# Mutating an antibody Fv against a RidA family protein

The target was a RidA family protein from Pseudomonadota: MKREALRVEPISSAEVPIERQSELVMEQMKLCLETAGASLDSVMKCNVYCTSTKHFAAFNAVYARYFPNYPPARIFVCTPEWFGPFDVEIDCIAMM

The starting Fv, numbered sequentially along each chain: VH: EVQLQQSGPELEKPGASVKISCKASGYTFTDDFMNWVKQSNGKSLEWIGNIYTNTGFISYNQKFKGRATLTVDKSSSTAYMQLKSLTSEDSAVYYCAREKDIGSPPFYWGQGTTLTVSS VL: DIQMTQSPASLSASVGETVTITCRASKNIEKFVAWYQQKQGKSPQLLVYNAKKLYEGVPSRFSGSGSGTQFSLKINSLQPEDFGSYYCQHLYSTSWTFGGGTKLEIK

This is the structural model for those sequences.
Amino acid sequence: MKREALRVEPISSAEVPIERQSELVMEQMKLCLETAGASLDSVMKCNVYCTSTKHFAAFNAVYARYFPNYPPARIFVCTPEWFGPFDVEIDCIAMM
Amino acid sequence: EVQLQQSGPELEKPGASVKISCKASGYTFTDDFMNWVKQSNGKSLEWIGNIYTNTGFISYNQKFKGRATLTVDKSSSTAYMQLKSLTSEDSAVYYCAREKDIGSPPFYWGQGTTLTVSS
Amino acid sequence: DIQMTQSPASLSASVGETVTITCRASKNIEKFVAWYQQKQGKSPQLLVYNAKKLYEGVPSRFSGSGSGTQFSLKINSLQPEDFGSYYCQHLYSTSWTFGGGTKLEIK
Repeated sequence: MKREALRVEPISSAEVPIERQSELVMEQMKLCLETAGASLDSVMKCNVYCTSTKHFAAFNAVYARYFPNYPPARIFVCTPEWFGPFDVEIDCIAMM
Repeated sequence: EVQLQQSGPELEKPGASVKISCKASGYTFTDDFMNWVKQSNGKSLEWIGNIYTNTGFISYNQKFKGRATLTVDKSSSTAYMQLKSLTSEDSAVYYCAREKDIGSPPFYWGQGTTLTVSS
Repeated sequence: DIQMTQSPASLSASVGETVTITCRASKNIEKFVAWYQQKQGKSPQLLVYNAKKLYEGVPSRFSGSGSGTQFSLKINSLQPEDFGSYYCQHLYSTSWTFGGGTKLEIK
């Protein structure tokens, strides 16, 4: 089995509610996995990056819907500054 | 130019099921959320749910979960909303609605499909 | 679920008047409110999003304001084409809710 790292950048601006931004990054991650012949079930770890800790509850409400059974290991990290108009970003490691 | 063409009026009996279609044209169907909205008595608007047209991921209003089913057919650029176990309270106009830009409110709306449920 | 309480339910006004329609959210929804106009027999049309942003092509006599839990749509100098129904909507969370609507009629 081969592990692959996958990075997804959001395509929405910070003018968009954090739950919608979260849906978009999760859908883009799902799309990337599927294009590579994998699925969300093969995800081993997610690294989640946000602009503020205030986004955690909203992000987590969305995230939990994509991993209803056995969620992968997760790190949630906040950075007060980054370039770009988005508030959330995710990468993952998955088995291919 | 973006167009959403919905299927025609439906007349049904209580307990039946109905499937309403929404055919999209003038844009890339697979990169956005398709929303469904119910309008009762020409007034009340209720969000039924949405579906991400690329992956088929669905969010439902809890009120409709278990009775409504959202699907898409990518090859025909068509979204569907099925509603089962109909009652007279399901008599309404149903809209499909799509965002203009990712993450914005619904801007493009179908013409609506009238559903009448009567015994 | 987040409730959107819209008032008034109906409103009569004359051409040239200024009117204000309000929505109260049951919790802090930041700026994530949209406003729609619906003409009789037509689908809703987006007017304002993110509380204050006028959608492209909407006349500047429309303006939105507010944040948190209190929001308003103001229509300056009413025109004949402005009569119809108006709805607010939150987009703060995945499960969207609309206000009950305001019917704007000519006096």

All structures and binding effects here are computed predictions that only experiments could confirm.

## Heavy CDR-H1 and CDR-H2

The first mutant, heavy D31P with heavy N54K, was a predicted improvement on the starting design and became the running best. Position 31, in CDR-H1, had no steady target contact before or after. In CDR-H2, the new lysine lay against target L31, as the asparagine had. Nearby, heavy Y52 gained contact with target L24, while heavy F57 and S59 reached target E23. Proline may have stiffened its loop, and lysine's long stem may suit a leucine neighbour, but neither mutation was tested alone.

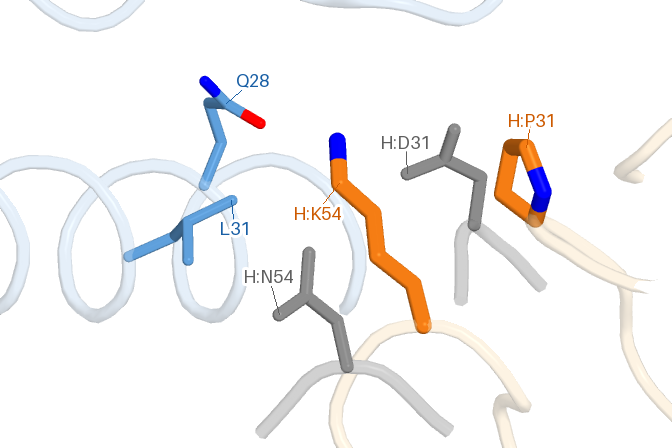
Heavy N54K and D31P near target Q28 and L31, with old side chains in gray, new ones in orange and target residues in blue. Throughout, dashed lines are the polar contacts of just the one model drawn; some don't hold up in repeat predictions, and the text doesn't count them.

As a result of heavy F57T, predicted affinity rose, and the mutation was kept. The CDR-H2 phenylalanine had rested on target E23, E27, R65 and Y66. Threonine stayed against E27 and Y66 and added hydrogen bonds to E27 and K30. A small hydroxyl side chain probably suited this charged helical surface better than a ring with no polar group.

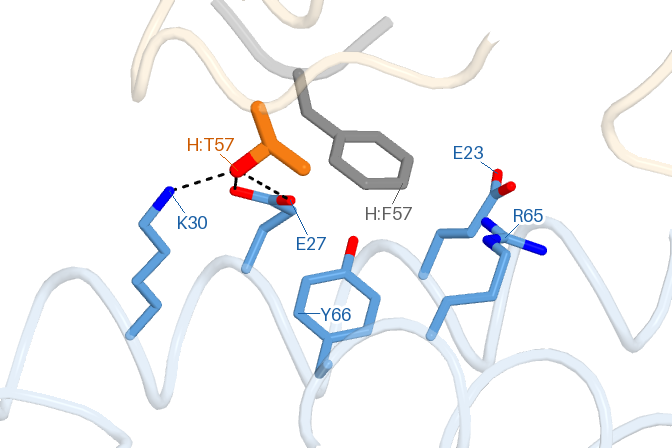
Heavy F57T with target E23, E27, K30, R65 and Y66.

## Light CDR-L3 and CDR-L1

The light S93D mutant was predicted to bind worse and was dropped. The CDR-L3 serine had only grazed target E19, whereas aspartate pressed against it, bringing like charges together. Repulsion was the likely cost, and neighbouring light T94 also lost its packing against target R65.

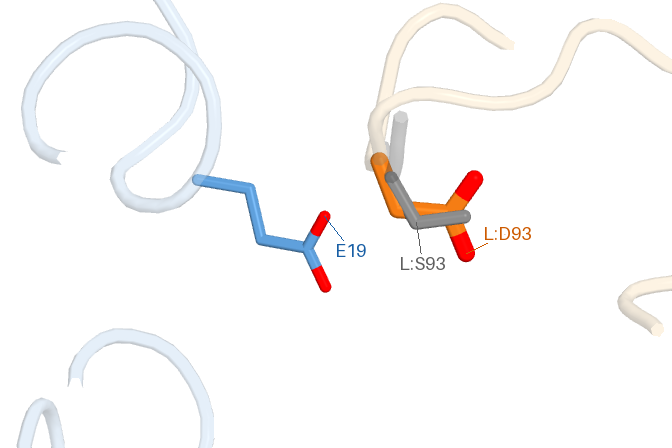
Light S93D beside target E19.

Once light F32V and light Y92R were in the sequence, predicted affinity was far lower, and both were discarded. In CDR-L1, F32 had covered target loop residues E15, V16 and P17, but the smaller valine reached only P17. At 92, in CDR-L3, both tyrosine and arginine merely brushed the target. Light K31 also lost its salt bridge to target E15, and light T94 its hydrogen bonds to target E19. Removing both rings may have loosened the light chain's hold, though the blame could not be divided.

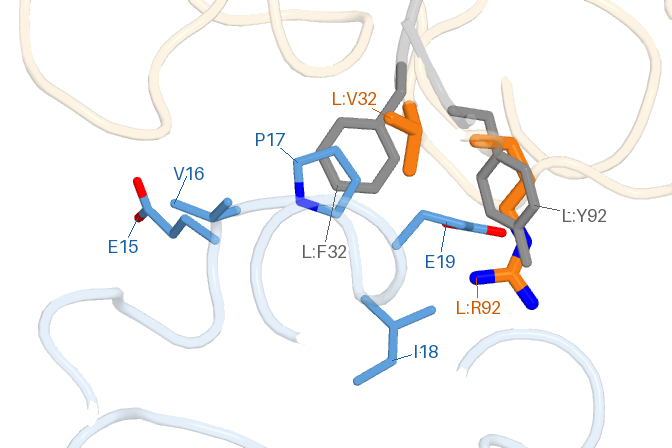
Light F32V and Y92R with target E15, V16, P17, I18 and E19.

## The CDR-H2 contact with the helices

For this binder, heavy T55E with heavy S59Y was predicted to hinder binding severely, so the running best stood. T55 had hydrogen-bonded to target E27 and rested against E27 and K30, while S59 had lightly touched target R65. The mutant could not be placed on the target with confidence, leaving its contacts unknown. A glutamate beside E27 might be repelled, and a tyrosine at 59 might not fit.

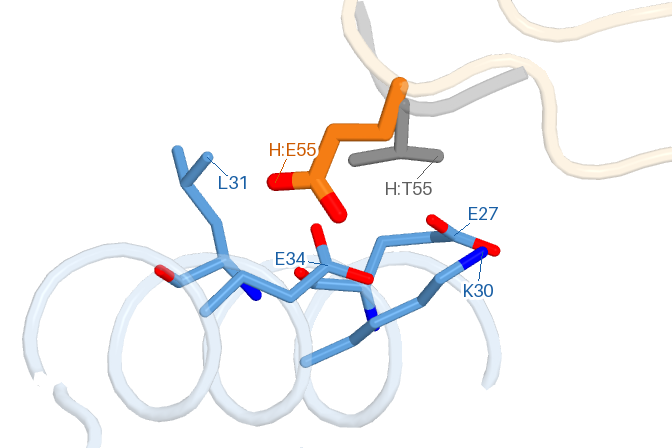
Heavy T55E, laid onto the earlier design's pose, with target E27, K30, L31 and E34.

## Position 92 in CDR-L3

Given light Y92G, the model expected diminished binding, and the tyrosine stayed. It had only skimmed target P17, I18 and E19, and glycine still skimmed P17 and E19. The clearer changes were indirect: light T94 lost its hydrogen bonds to target E19, and light F32 slipped off target E15. The tyrosine may have supported its neighbours in a way that flexible glycine could not.

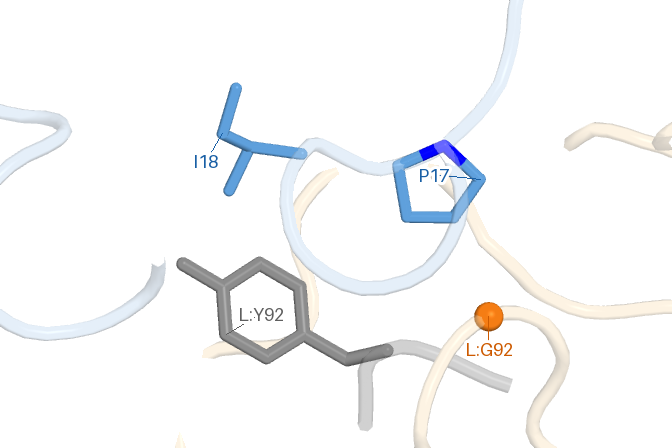
Light Y92G near target P17 and I18.

## Heavy CDR-H3

Heavy E99D with heavy I102Y was a large predicted regression from the running best and was rejected. E99 had formed a salt bridge with target R20, and I102 had nestled against target I11. No reliable pose emerged for the mutant. Aspartate keeps the charge but may be too short to reach R20, and tyrosine may be too bulky for the isoleucine's spot. Either or both could have been responsible.

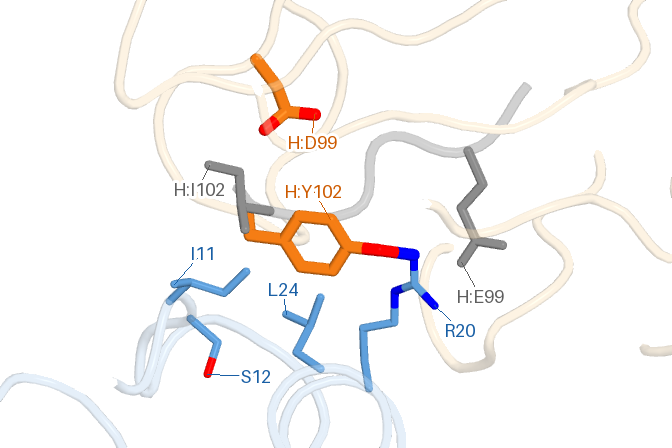
Heavy I102Y and E99D with target I11, S12, R20 and L24.

## Across the heavy-chain loops

With heavy T57S, predicted affinity was neither gained nor lost, and threonine was retained. Serine preserved the hydrogen bonds to target E27 and K30 but gave up the packing on E27 and Y66. This suggested that the hydroxyl mattered more than threonine's methyl group.

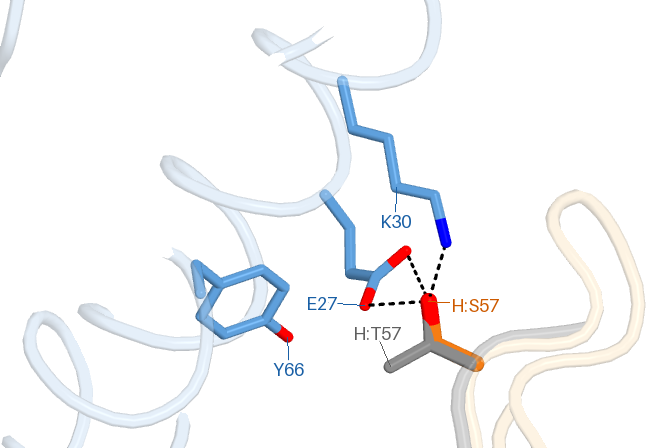
Heavy T57S with target E27, K30 and Y66.

The heavy D101N mutant was predicted to bind about as well and was not adopted. The CDR-H3 aspartate had touched target L24, while asparagine made no lasting contact. Neither that contact nor the charge seemed to contribute much.

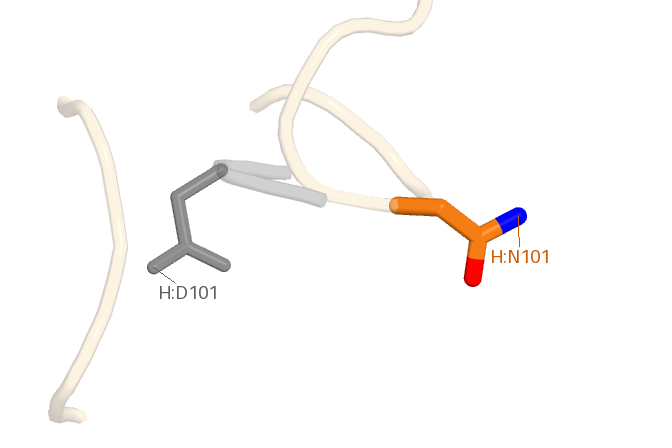
Heavy D101N, with the old binder laid onto the new pose and no target residue close enough to draw.

With heavy F33Y in place, expected affinity was essentially unchanged, so the running best remained. The CDR-H1 phenylalanine had leaned on target R20 and L24, and tyrosine kept only R20. Either ring can lie along an arginine side chain, and the added hydroxyl brought no evident benefit.

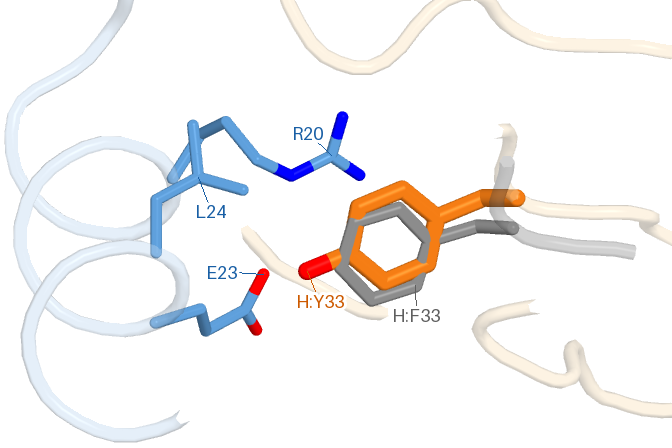
Heavy F33Y with target R20, E23 and L24.

Heavy F29S was predicted to help binding and joined the running best. Neither residue at this CDR-H1 position made steady contact with the target, and the only shift elsewhere was that light F32 left target E15. The contacts did not explain the gain, though a change in loop shape was possible.

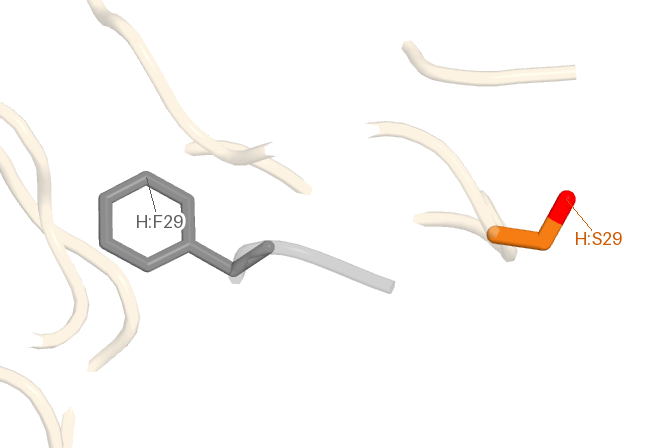
Heavy F29S, with the old binder laid onto the new pose and no target residue within drawing range.

Given heavy D101E, the model expected much the same binding, and aspartate stayed. By now D101 had no steady target contact, and the longer glutamate found none either. Small shifts elsewhere, including light T94 losing its hydrogen bond to target E23, had no clear net effect.

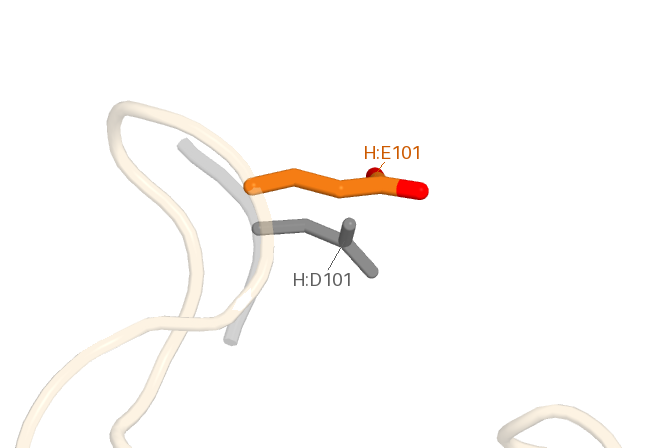
Heavy D101E, with no target residue near enough to show.

## Back to CDR-L3

Light Y92G, tried on the updated running best, was a predicted regression and was set aside. Tyrosine's faint contacts with target P17 and E19 disappeared, and light T94 again lost its hydrogen bonds to target E19. Those bonds broke in every mutant that replaced Y92, strengthening the inference that it held the loop in position.

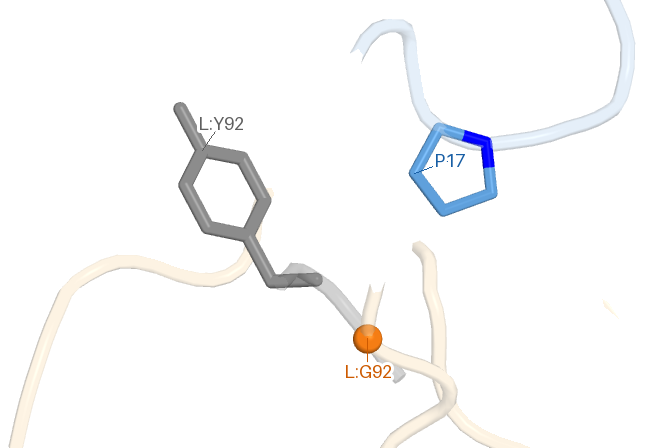
Light Y92G near target P17.

## CDR-H2 and the E27 helix

Heavy Y52T left predicted affinity about where it was and was not carried forward. Threonine sat against target E27 as tyrosine had, while heavy P31 gained contact with target E27 and Q28. The large ring seemed dispensable, perhaps because CDR-H1 compensated.

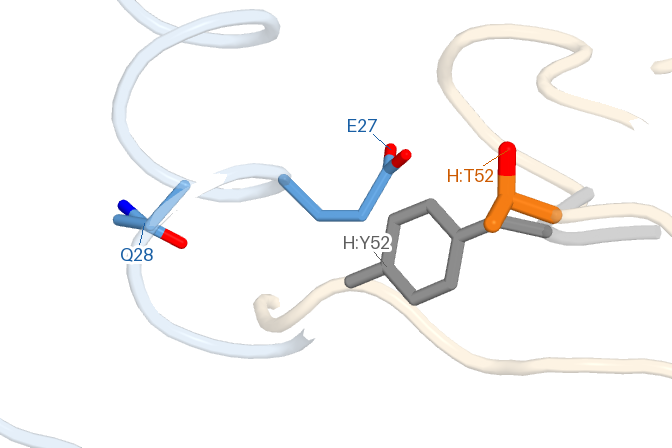
Heavy Y52T with target E27 and Q28.

The heavy T57Y mutant bound worse in the prediction and was dropped. Tyrosine still touched target E27 and Y66, but it hydrogen-bonded to E23 and R65 instead of E27 and K30. Heavy T55 came away from target K30 and L31, and light T94 lost a hydrogen bond to target E19. New contacts with target L24 and Q28 did not make up for this. The long ring probably carried its hydroxyl past the partners that threonine and serine reached.

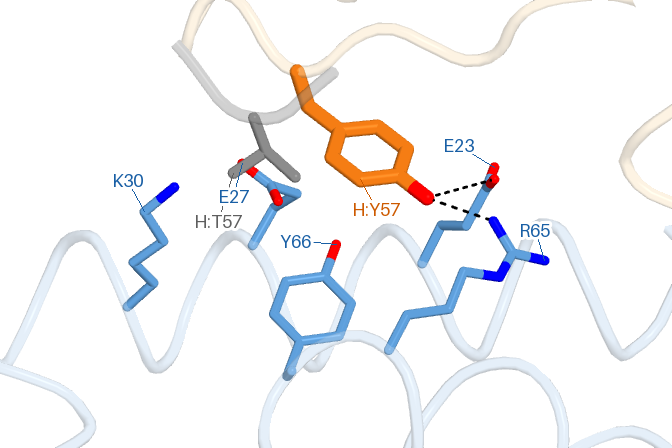
Heavy T57Y with target E23, E27, K30, R65 and Y66.

## Pairs of loops

Once heavy F33Y and light L91N were both present, predicted affinity was higher, and the pair entered the running best. Heavy Y33 lay on target R20 as phenylalanine had, and light N91, in CDR-L3, only grazed target P17, like the leucine before it. These contacts offered no explanation. F33Y alone had been neutral in an earlier background, which hinted at L91N or the combination, but L91N was never isolated.

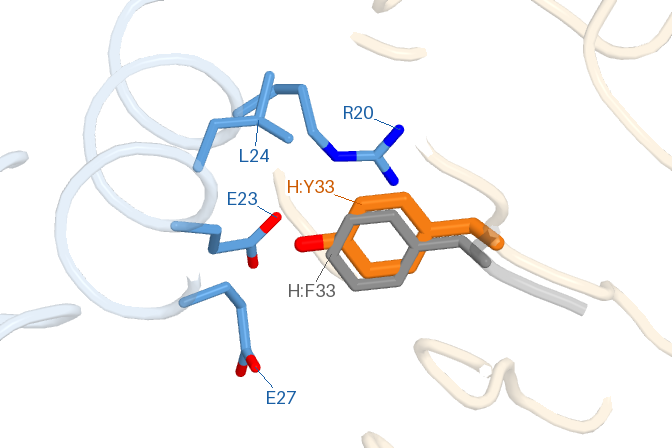
Heavy F33Y with target R20, E23, L24 and E27.

Heavy P31Y with heavy T57K was predicted to hinder binding greatly, and neither was kept. Proline had by then settled against target I11, a contact that tyrosine lost. Lysine still touched target E27 and formed a salt bridge with E23, but gave up the hydrogen bonds to E27 and K30. Light T94 also lost its hydrogen bonds to target E23 and R65. The lysine may have competed with T94 for E23, although P31Y could have shared the blame.

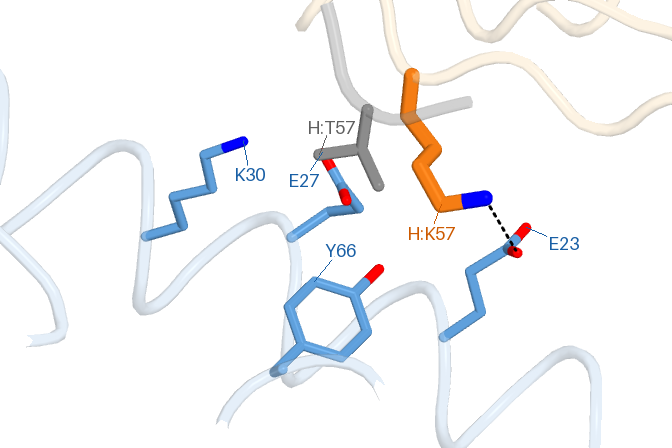
Heavy T57K with target E23, E27, K30 and Y66.

## The whole interface

The best design carried heavy F29S, D31P, F33Y, N54K and F57T, plus light L91N. It was predicted to bind far better than the start, with a confidently modelled interface.

Its sequence was: VH: EVQLQQSGPELEKPGASVKISCKASGYTSTPDYMNWVKQSNGKSLEWIGNIYTKTGTISYNQKFKGRATLTVDKSSSTAYMQLKSLTSEDSAVYYCAREKDIGSPPFYWGQGTTLTVSS VL: DIQMTQSPASLSASVGETVTITCRASKNIEKFVAWYQQKQGKSPQLLVYNAKKLYEGVPSRFSGSGSGTQFSLKINSLQPEDFGSYYCQHNYSTSWTFGGGTKLEIK

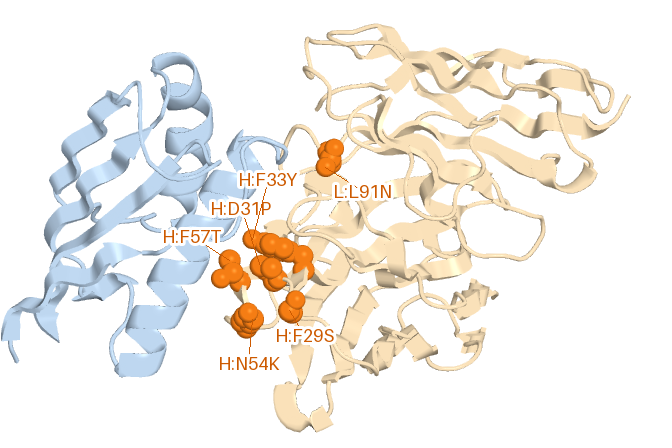
The final complex, with the target in pale blue, the binder in pale orange and side chains that differ from the start as orange spheres.

On the target's helical face, the predictions favored small hydroxyl side chains: threonine or serine at heavy 57 for target E27 and K30, with heavy T55 also bonding to E27. They accepted either phenylalanine or tyrosine at heavy 33 against target R20. Heavy P31, K54 and I102 supplied nonpolar contact with target I11, L24 and L31, while heavy 52 and 101 tolerated the changes tried.

On the light chain, the favored arrangement had T94 hydrogen-bonding to target E19, E23 and R65, apparently supported by Y92. Light F32 covered target V16 and P17, and light K31 and K53 offered positive charge to target E15.

The predictions argued against large side chains at heavy 57, an acid at light 93 beside target E19, and removing the ring at light 92. Heavy T55E with S59Y, heavy E99D with I102Y, light F32V with Y92R, and heavy P31Y with T57K were strongly disfavored as pairs, without showing how much each partner cost.